# Reshaping a minibinder for an alpha/beta hydrolase

The target is an alpha/beta hydrolase: MATHVLTAPGLGSSGPQHWQTLWEQLIPGTKRIEQTSWDAPVCAAWVVHIEKEVAAAGPQVVIVAHSLACIAVAHWAAQTKRPIAGALLVAPPDAERPGFPPEALGFTPIPNKILPFKTIVVASTNDEYCSLDRATYFAATWGSRFINLGAKGHINAQSNLGEWTEGMQYLRELLPAGVKI

The starting binder: MDDDDDDDDREEDERQIDRLKDFMESIREEGFSRDERRELLQLYIDRMVENSPSDELAEELDELADEFVDD

Folding the sequences together gives this model.
Amino acid sequence: MATHVLTAPGLGSSGPQHWQTLWEQLIPGTKRIEQTSWDAPVCAAWVVHIEKEVAAAGPQVVIVAHSLACIAVAHWAAQTKRPIAGALLVAPPDAERPGFPPEALGFTPIPNKILPFKTIVVASTNDEYCSLDRATYFAATWGSRFINLGAKGHINAQSNLGEWTEGMQYLRELLPAGVKI
Amino acid sequence: MDDDDDDDDREEDERQIDRLKDFMESIREEGFSRDERRELLQLYIDRMVENSPSDELAEELDELADEFVDD
């Protein structure tokens, strides 16, 4: 089975009720990018694991990142020479905000350059970790399509999205032609 | 890294124009003022031109942004 989707969870990983976890069970060819630490993340280490999984999956993969992993993908994209089909960047946090967790090391400065693949940023009007204004700033500087879900909190297990079928539509837009989910 | 092979450069420029159009449409209904929309588009354009320098592309993107905010 070829890998076409790589999920990248944020701080604390994604538990059994998270839409990422449900997608891994529903969508053939989906694999989670594992990290050595979910609770004391180091951006450089997260970038290494992203690069490793992309190398194994090949260029026809979409990365599906949530929260802090969105920032890690932006850092990875700035360093990599590997092509991918695209990235779905869900609920990026403002890592430059007051109160950003001090245990999360190396995520700042947030990259502010066009990402070298197709991207969609998905944001919420009431995400406590990122204002809508900052999310649109990220979309503008990364060259992403911007999606506002309305009041969906941090777009996580507590957001009551279930399998999040709307999000699968965005994933379909990024997948290579001929890849069915 | 530009070179004088116009066919490849034009195809890349068209992809960049399409990306800007997608972004423009994605923020159209978000309640930003005209000045805020133009500012967001300028952030996008500045990054795009920095990443792939071309006077022609920069002018096309600038014109598209002006037209968008004047709609």

All structures and binding effects described here were predicted by computation, not measured.

## Mutant 1: R19L+Y44K

Compared with the starting binder, R19L+Y44K produced much looser predicted binding. Binder Arg19 had hydrogen-bonded to the target backbone at Leu115, Phe117 and Gly143, while Tyr44 had rested against Ile114, Ala140 and Gly143. The mutant could not be placed reliably. Leucine's side chain cannot hydrogen-bond, and lysine brings charge to a nonpolar patch, so either could have been responsible.

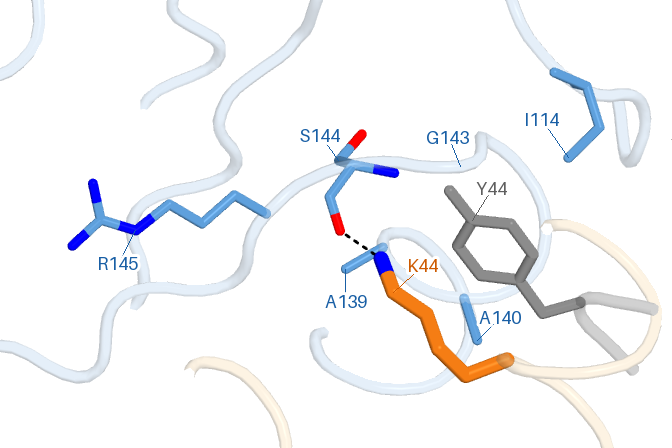
Y44K near Ile114, Ala140 and Gly143, with the old side chain gray, the new one orange and target residues blue. In every panel, a dashed line is a polar contact in that particular model; the description keeps to bonds found in a majority of the models.

## Mutant 2: F23T

F23T was classed as strongly affinity-reducing in the prediction. Phe23, on the binder's first helix, had covered target Ala139 and Ala140, and with threonine no dependable complex emerged. Such small target side chains probably need a large hydrophobic partner to fill the space above them.

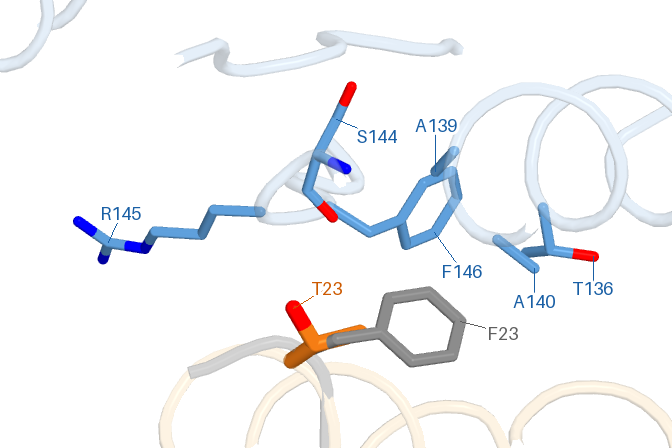
F23T, overlaid on the earlier pose, near target Ala139 and Ala140.

## Mutant 3: F32Y

Relative to the starting binder, F32Y made the predicted interaction much stronger. Phe32, in the loop between the binder's helices, had leaned on target Thr136. Tyrosine kept that contact and added hydrogen bonds to Asp133 and Thr136, suggesting that its hydroxyl suited this polar spot. Elsewhere, binder Arg19 gained a backbone hydrogen bond to target Trp142, and Tyr44 lost one to Gly143. This mutant became the current lead.

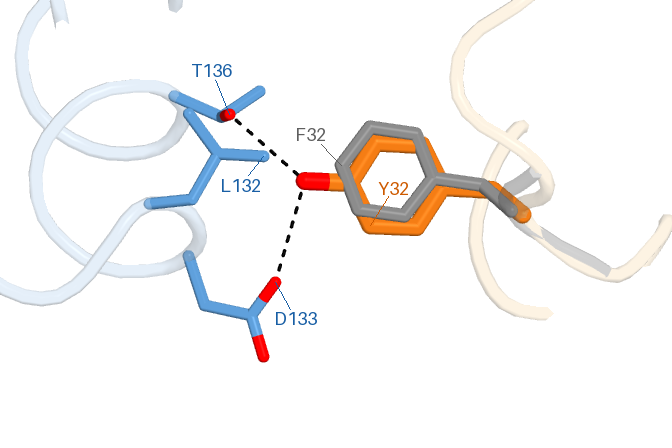
F32Y beside target Leu132, Asp133 and Thr136.

## Mutant 4: R47K

The R47K variant was modelled against the current lead, and its binding was judged worse. Like arginine, lysine on the binder's second helix hydrogen-bonded to the backbone of target Asn112 and touched Ile114 and Thr141. However, binder Glu50 lost its salt bridge to target Lys113, and Ile27 lost contact with Phe146, hinting at a shift in how the binder sat.

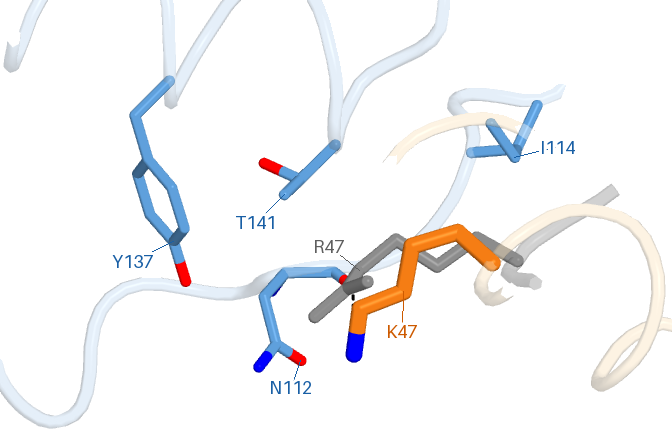
R47K among target Asn112, Ile114 and Thr141.

## Mutant 5: F23Y+R47K

For F23Y+R47K, the predicted consequence was a large loss in complex formation. No convincing arrangement replaced the contacts of binder Phe23 and Arg47. Burying a hydroxyl against target Ala139 and Ala140 may have been costly, although R47K was already unfavorable alone.

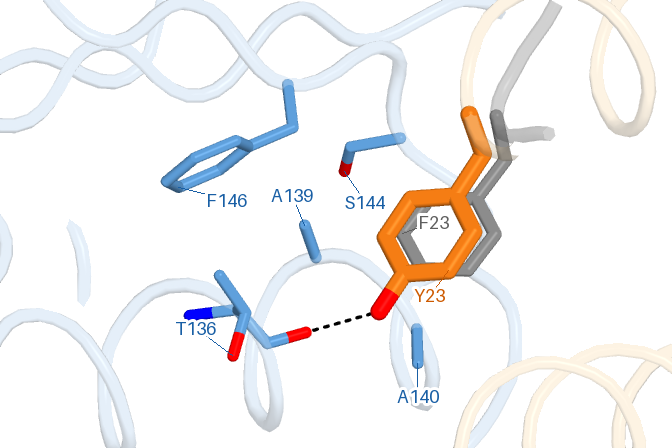
F23Y near target Thr136, Ala139 and Ala140.

## Mutant 6: L40K

Introduced into the current lead, L40K was a major setback for predicted binding. Leu40, on the binder's second helix, had touched target Thr136. Lysine kept that contact, hydrogen-bonded to Thr136 and formed a salt bridge with Asp133. But binder Tyr32 lost its bond to Asp133, and Arg19 its bond to target Trp142. The new charge may have competed with Tyr32 while being costly to bury.

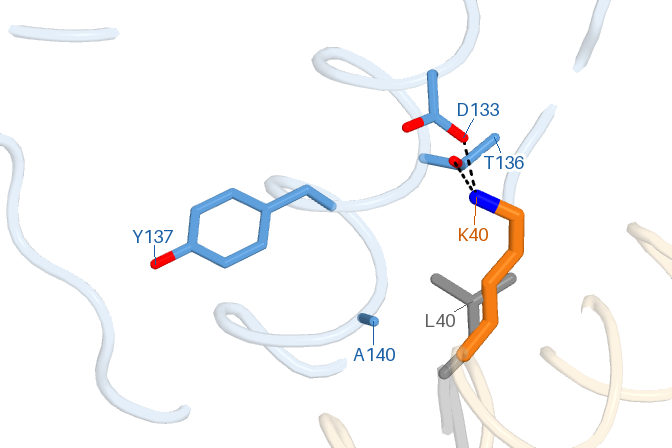
L40K near target Asp133, Thr136 and Tyr137.

## Mutant 7: E30K+L43M

Compared with the current lead, E30K+L43M produced far looser computed binding. Glu30, in the binder's loop, had lain against target Phe146 and hydrogen-bonded to Asn148, while Leu43 had touched Tyr137. The mutant's placement was uncertain. Reversing the charge looks like the harsher change, but neither replacement was tested alone.

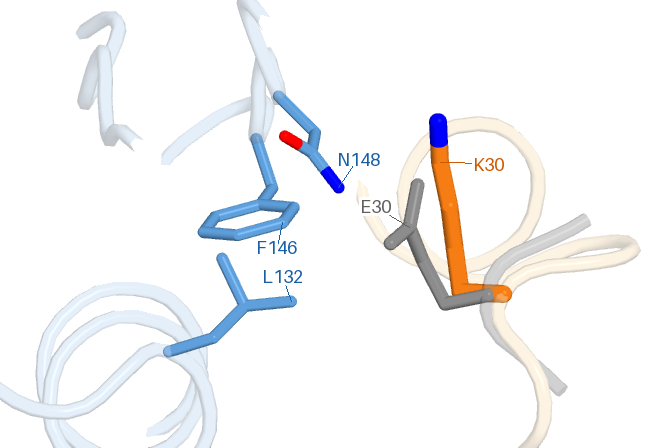
E30K, overlaid on the earlier pose, near target Phe146 and Asn148.

## Mutant 8: Y32R

The prediction put Y32R firmly in the affinity-reducing class. Arginine preserved tyrosine's contacts with target Thr136 and made a salt bridge to Asp133. Yet binder Arg19 lost its backbone bonds to target Leu115, Phe117 and Trp142. An attractive local charge pair apparently could not offset disruption elsewhere.

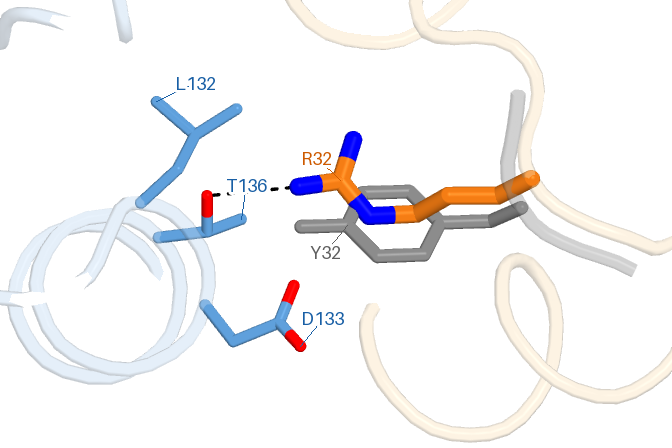
Y32R beside target Asp133 and Thr136.

## Mutant 9: R19Q+E50Q

Relative to the current lead, R19Q+E50Q made the modelled interaction much weaker. Binder Arg19 had bonded to the target backbone around Leu115 and Gly143, and Glu50 had paired with target Lys113. No reliable complex was found. Glutamine lacks both arginine's reach and glutamate's charge, so either loss could have mattered.

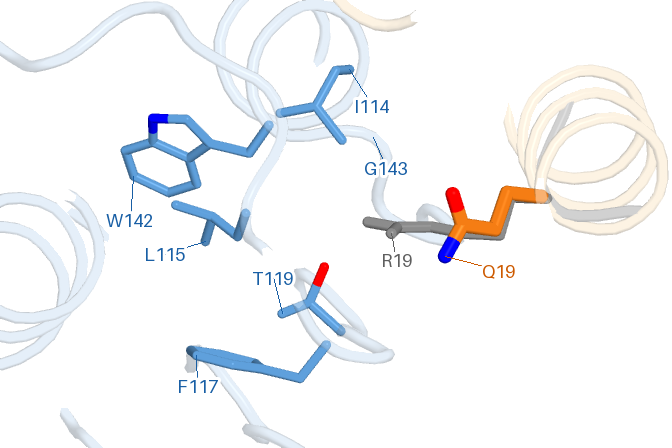
R19Q, overlaid on the earlier pose, near target Leu115, Phe117, Trp142 and Gly143.

## Mutant 10: Q16L+L40F

When the Q16L+L40F variant was compared with the current lead, its predicted binding was far better. Binder Leu40 had touched only Thr136, whereas phenylalanine also reached target Tyr137, and binder Phe23 gained contact with Thr136. Gln16 had grazed target Ile114, and Leu16 made no lasting contact. Fuller packing at position 40 is the likelier explanation, though it was not isolated. Both replacements were carried forward.

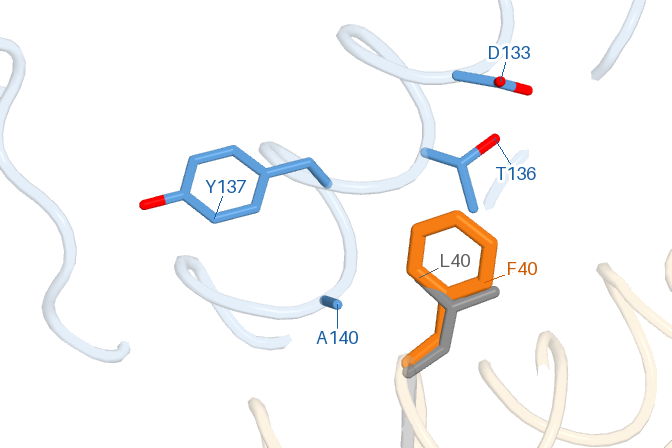
L40F near target Thr136, Tyr137 and Ala140.

## Mutant 11: E30A+R47A

E30A+R47A meant a large predicted loss for complex formation. Binder Ala30 only brushed target Phe146 and Asn148, without glutamate's hydrogen bond. Ala47 still touched target Thr141 but gave up Asn112 and Ile114. Binder Ile27 and Leu43 also lost some packing. The short side chains probably left both sites underfilled.

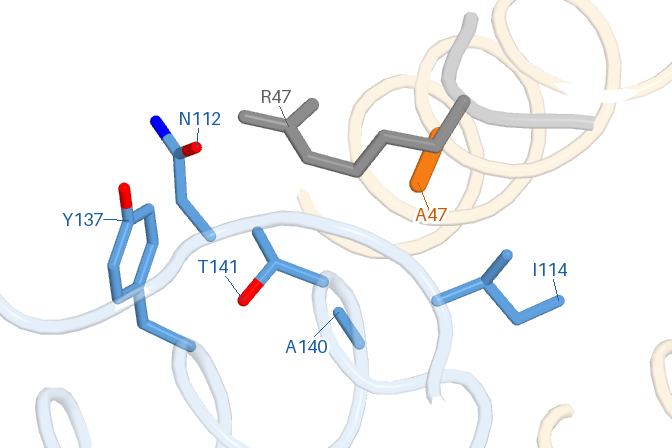
R47A near target Asn112, Ile114 and Thr141.

## Mutant 12: R47K

Introduced into the lead that now carried Leu16 and Phe40, R47K was a large setback for predicted binding. Lysine retained arginine's contacts with target Asn112, Ile114 and Thr141, so the contacts did not explain the drop. Still, positive charge alone had now fallen short in two backgrounds.

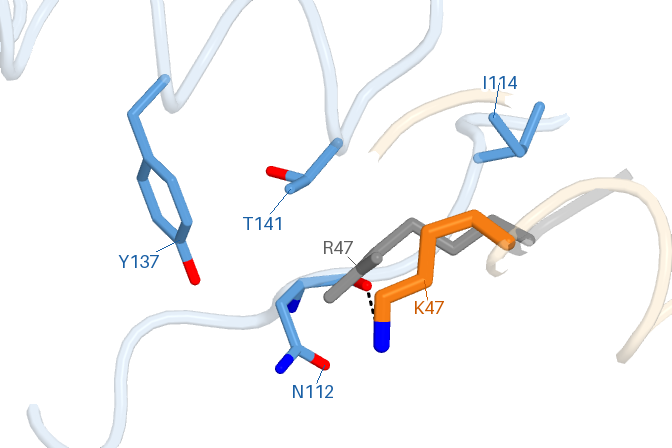
R47K near target Asn112, Ile114, Tyr137 and Thr141.

## Mutant 13: E11A

Compared with the current lead, E11A produced roughly equivalent predicted binding. Neither glutamate nor alanine at this position in the binder's first helix engaged the target consistently, which probably explains the indifference. The replacement was not kept.

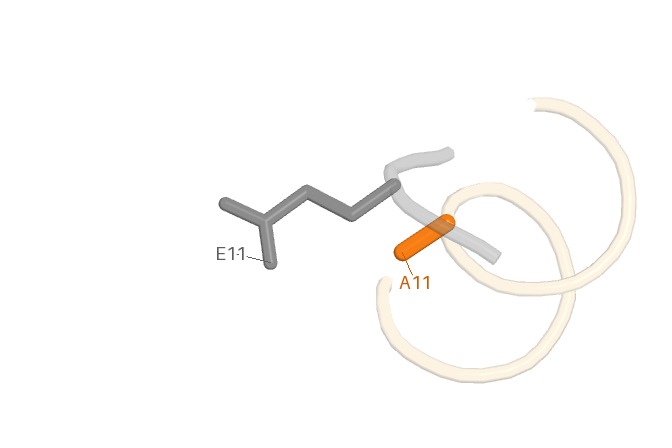
E11A, with no target residue close enough to draw.

## Mutant 14: N51V

N51V was classed as about affinity-neutral by the prediction. Asn51, on the binder's second helix, had only skimmed target Ile114, and valine made no persistent contact. There seemed little to lose here, and the lead stayed unchanged.

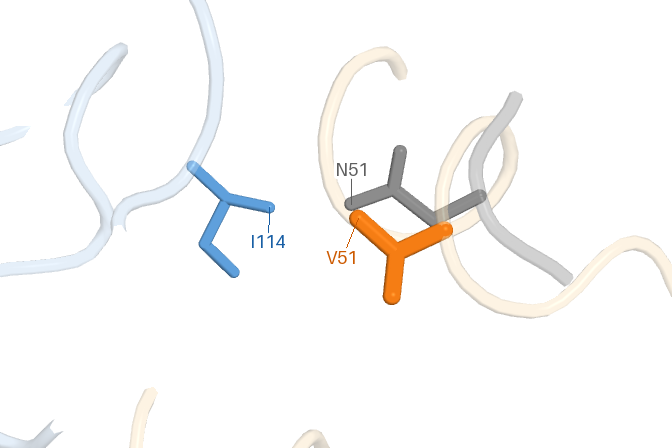
N51V near target Ile114.

## Mutant 15: D18A+Y44F

Relative to the current lead, D18A+Y44F made the predicted interaction stronger. Binder position 18 had no regular target contact before or after. Phe44 covered target Ile114, Ala140 and Gly143 as tyrosine had, and binder Leu16 now settled against Ile114. Shedding a hydroxyl that no longer bonded to the target may have helped, as may alanine's preference for helices. The pair entered the current lead together.

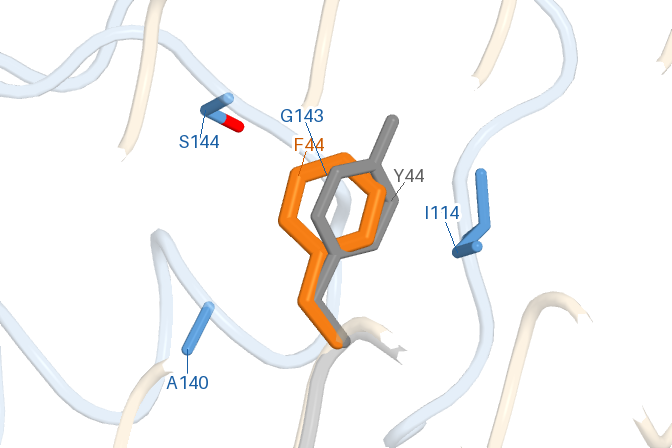
Y44F beside target Ile114, Ala140 and Gly143.

## Mutant 16: F44D

The F44D variant was set against the current lead, and its computed binding was judged far worse. The binder lost the ring covering target Ile114, Ala140 and Gly143, and no trustworthy complex remained. A short, charged side chain probably suited this nonpolar patch poorly.

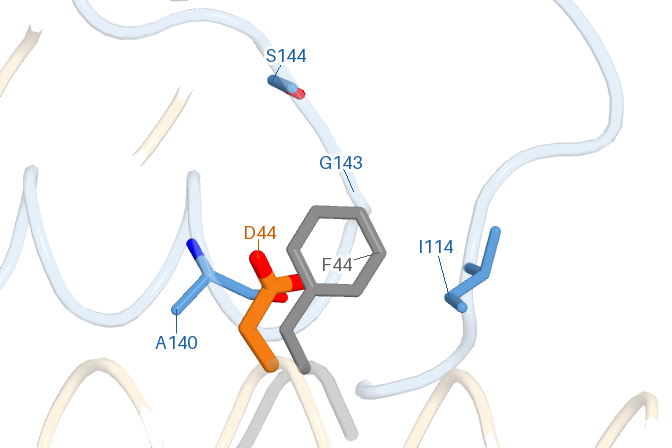
F44D near target Ile114, Ala140 and Gly143.

## Mutant 17: R34K

R34K made essentially no difference to predicted complex formation. Neither side chain at this position in the binder's second helix held a target contact. Binder Leu16 slipped off target Ile114 without evident cost, suggesting that contact was minor. The lead kept Arg34.

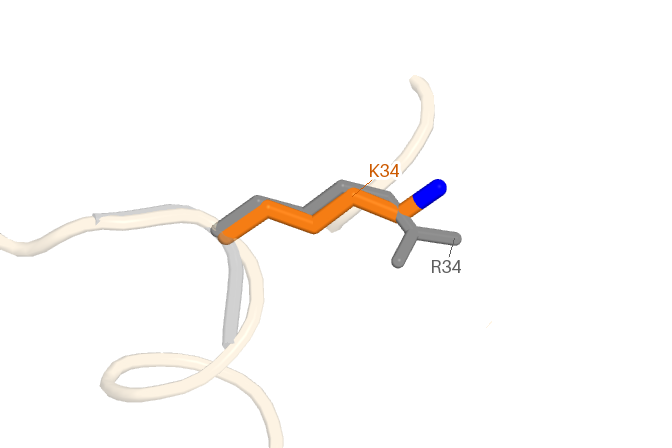
R34K, with no target residue near enough to show.

## Mutant 18: F23R+M48K

Introduced into the current lead, F23R+M48K was a severe setback for predicted binding. Binder Phe23 had nestled among target Thr136, Ala139, Ala140 and Phe146, while Met48 had touched Ile114. The mutant had no well-defined placement. Both replacements put charge into hydrophobic contacts, and their effects could not be separated.

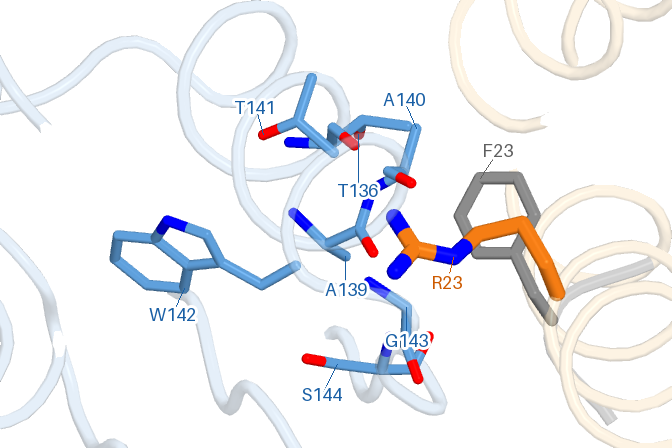
F23R, overlaid on the earlier pose, near target Thr136, Ala139 and Ala140.

## The final design

The best design was mutant 15, carrying Q16L+D18A+F32Y+L40F+Y44F. Its interface was confidently modelled, and its predicted binding was far better than the starting binder's.

Its sequence: MDDDDDDDDREEDERLIARLKDFMESIREEGYSRDERREFLQLFIDRMVENSPSDELAEELDELADEFVDD

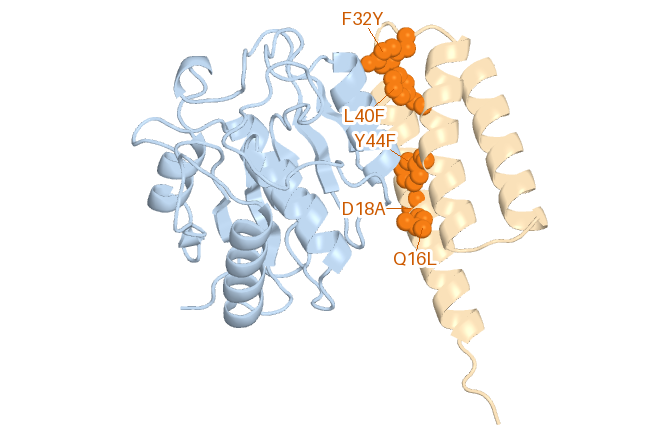
The final complex, with the target pale blue, the binder pale orange and the changed side chains as orange spheres.

## What this target wants

The predictions favored a hydrophobic center, with binder Phe23, Phe40, Leu43 and Phe44 covering the target helix around Thr136, Tyr137, Ala139 and Ala140. Phe44 also reached target Ile114, alongside binder Leu16 and Met48.

Around that center, they favored well-placed hydrogen bonds. Binder Tyr32 bonded to target Thr136, though its bond to Asp133 was absent from the final model. Arg19 engaged the target backbone at Leu115, Phe117, Trp142 and Gly143, and Arg47 did so at Asn112, where lysine was a poorer substitute. Binder Ser26, Ile27 and Glu30 lined the target strand around Phe146. The evidence for Arg19 and Glu30 came only from their contacts and from double mutants.

The predictions argued against shrinking Phe23, putting charge in the hydrophobic center, or pursuing a salt bridge to target Asp133 from binder position 32 or 40. Binder positions 11, 34 and 51 tolerated the replacements tried but offered no predicted gain.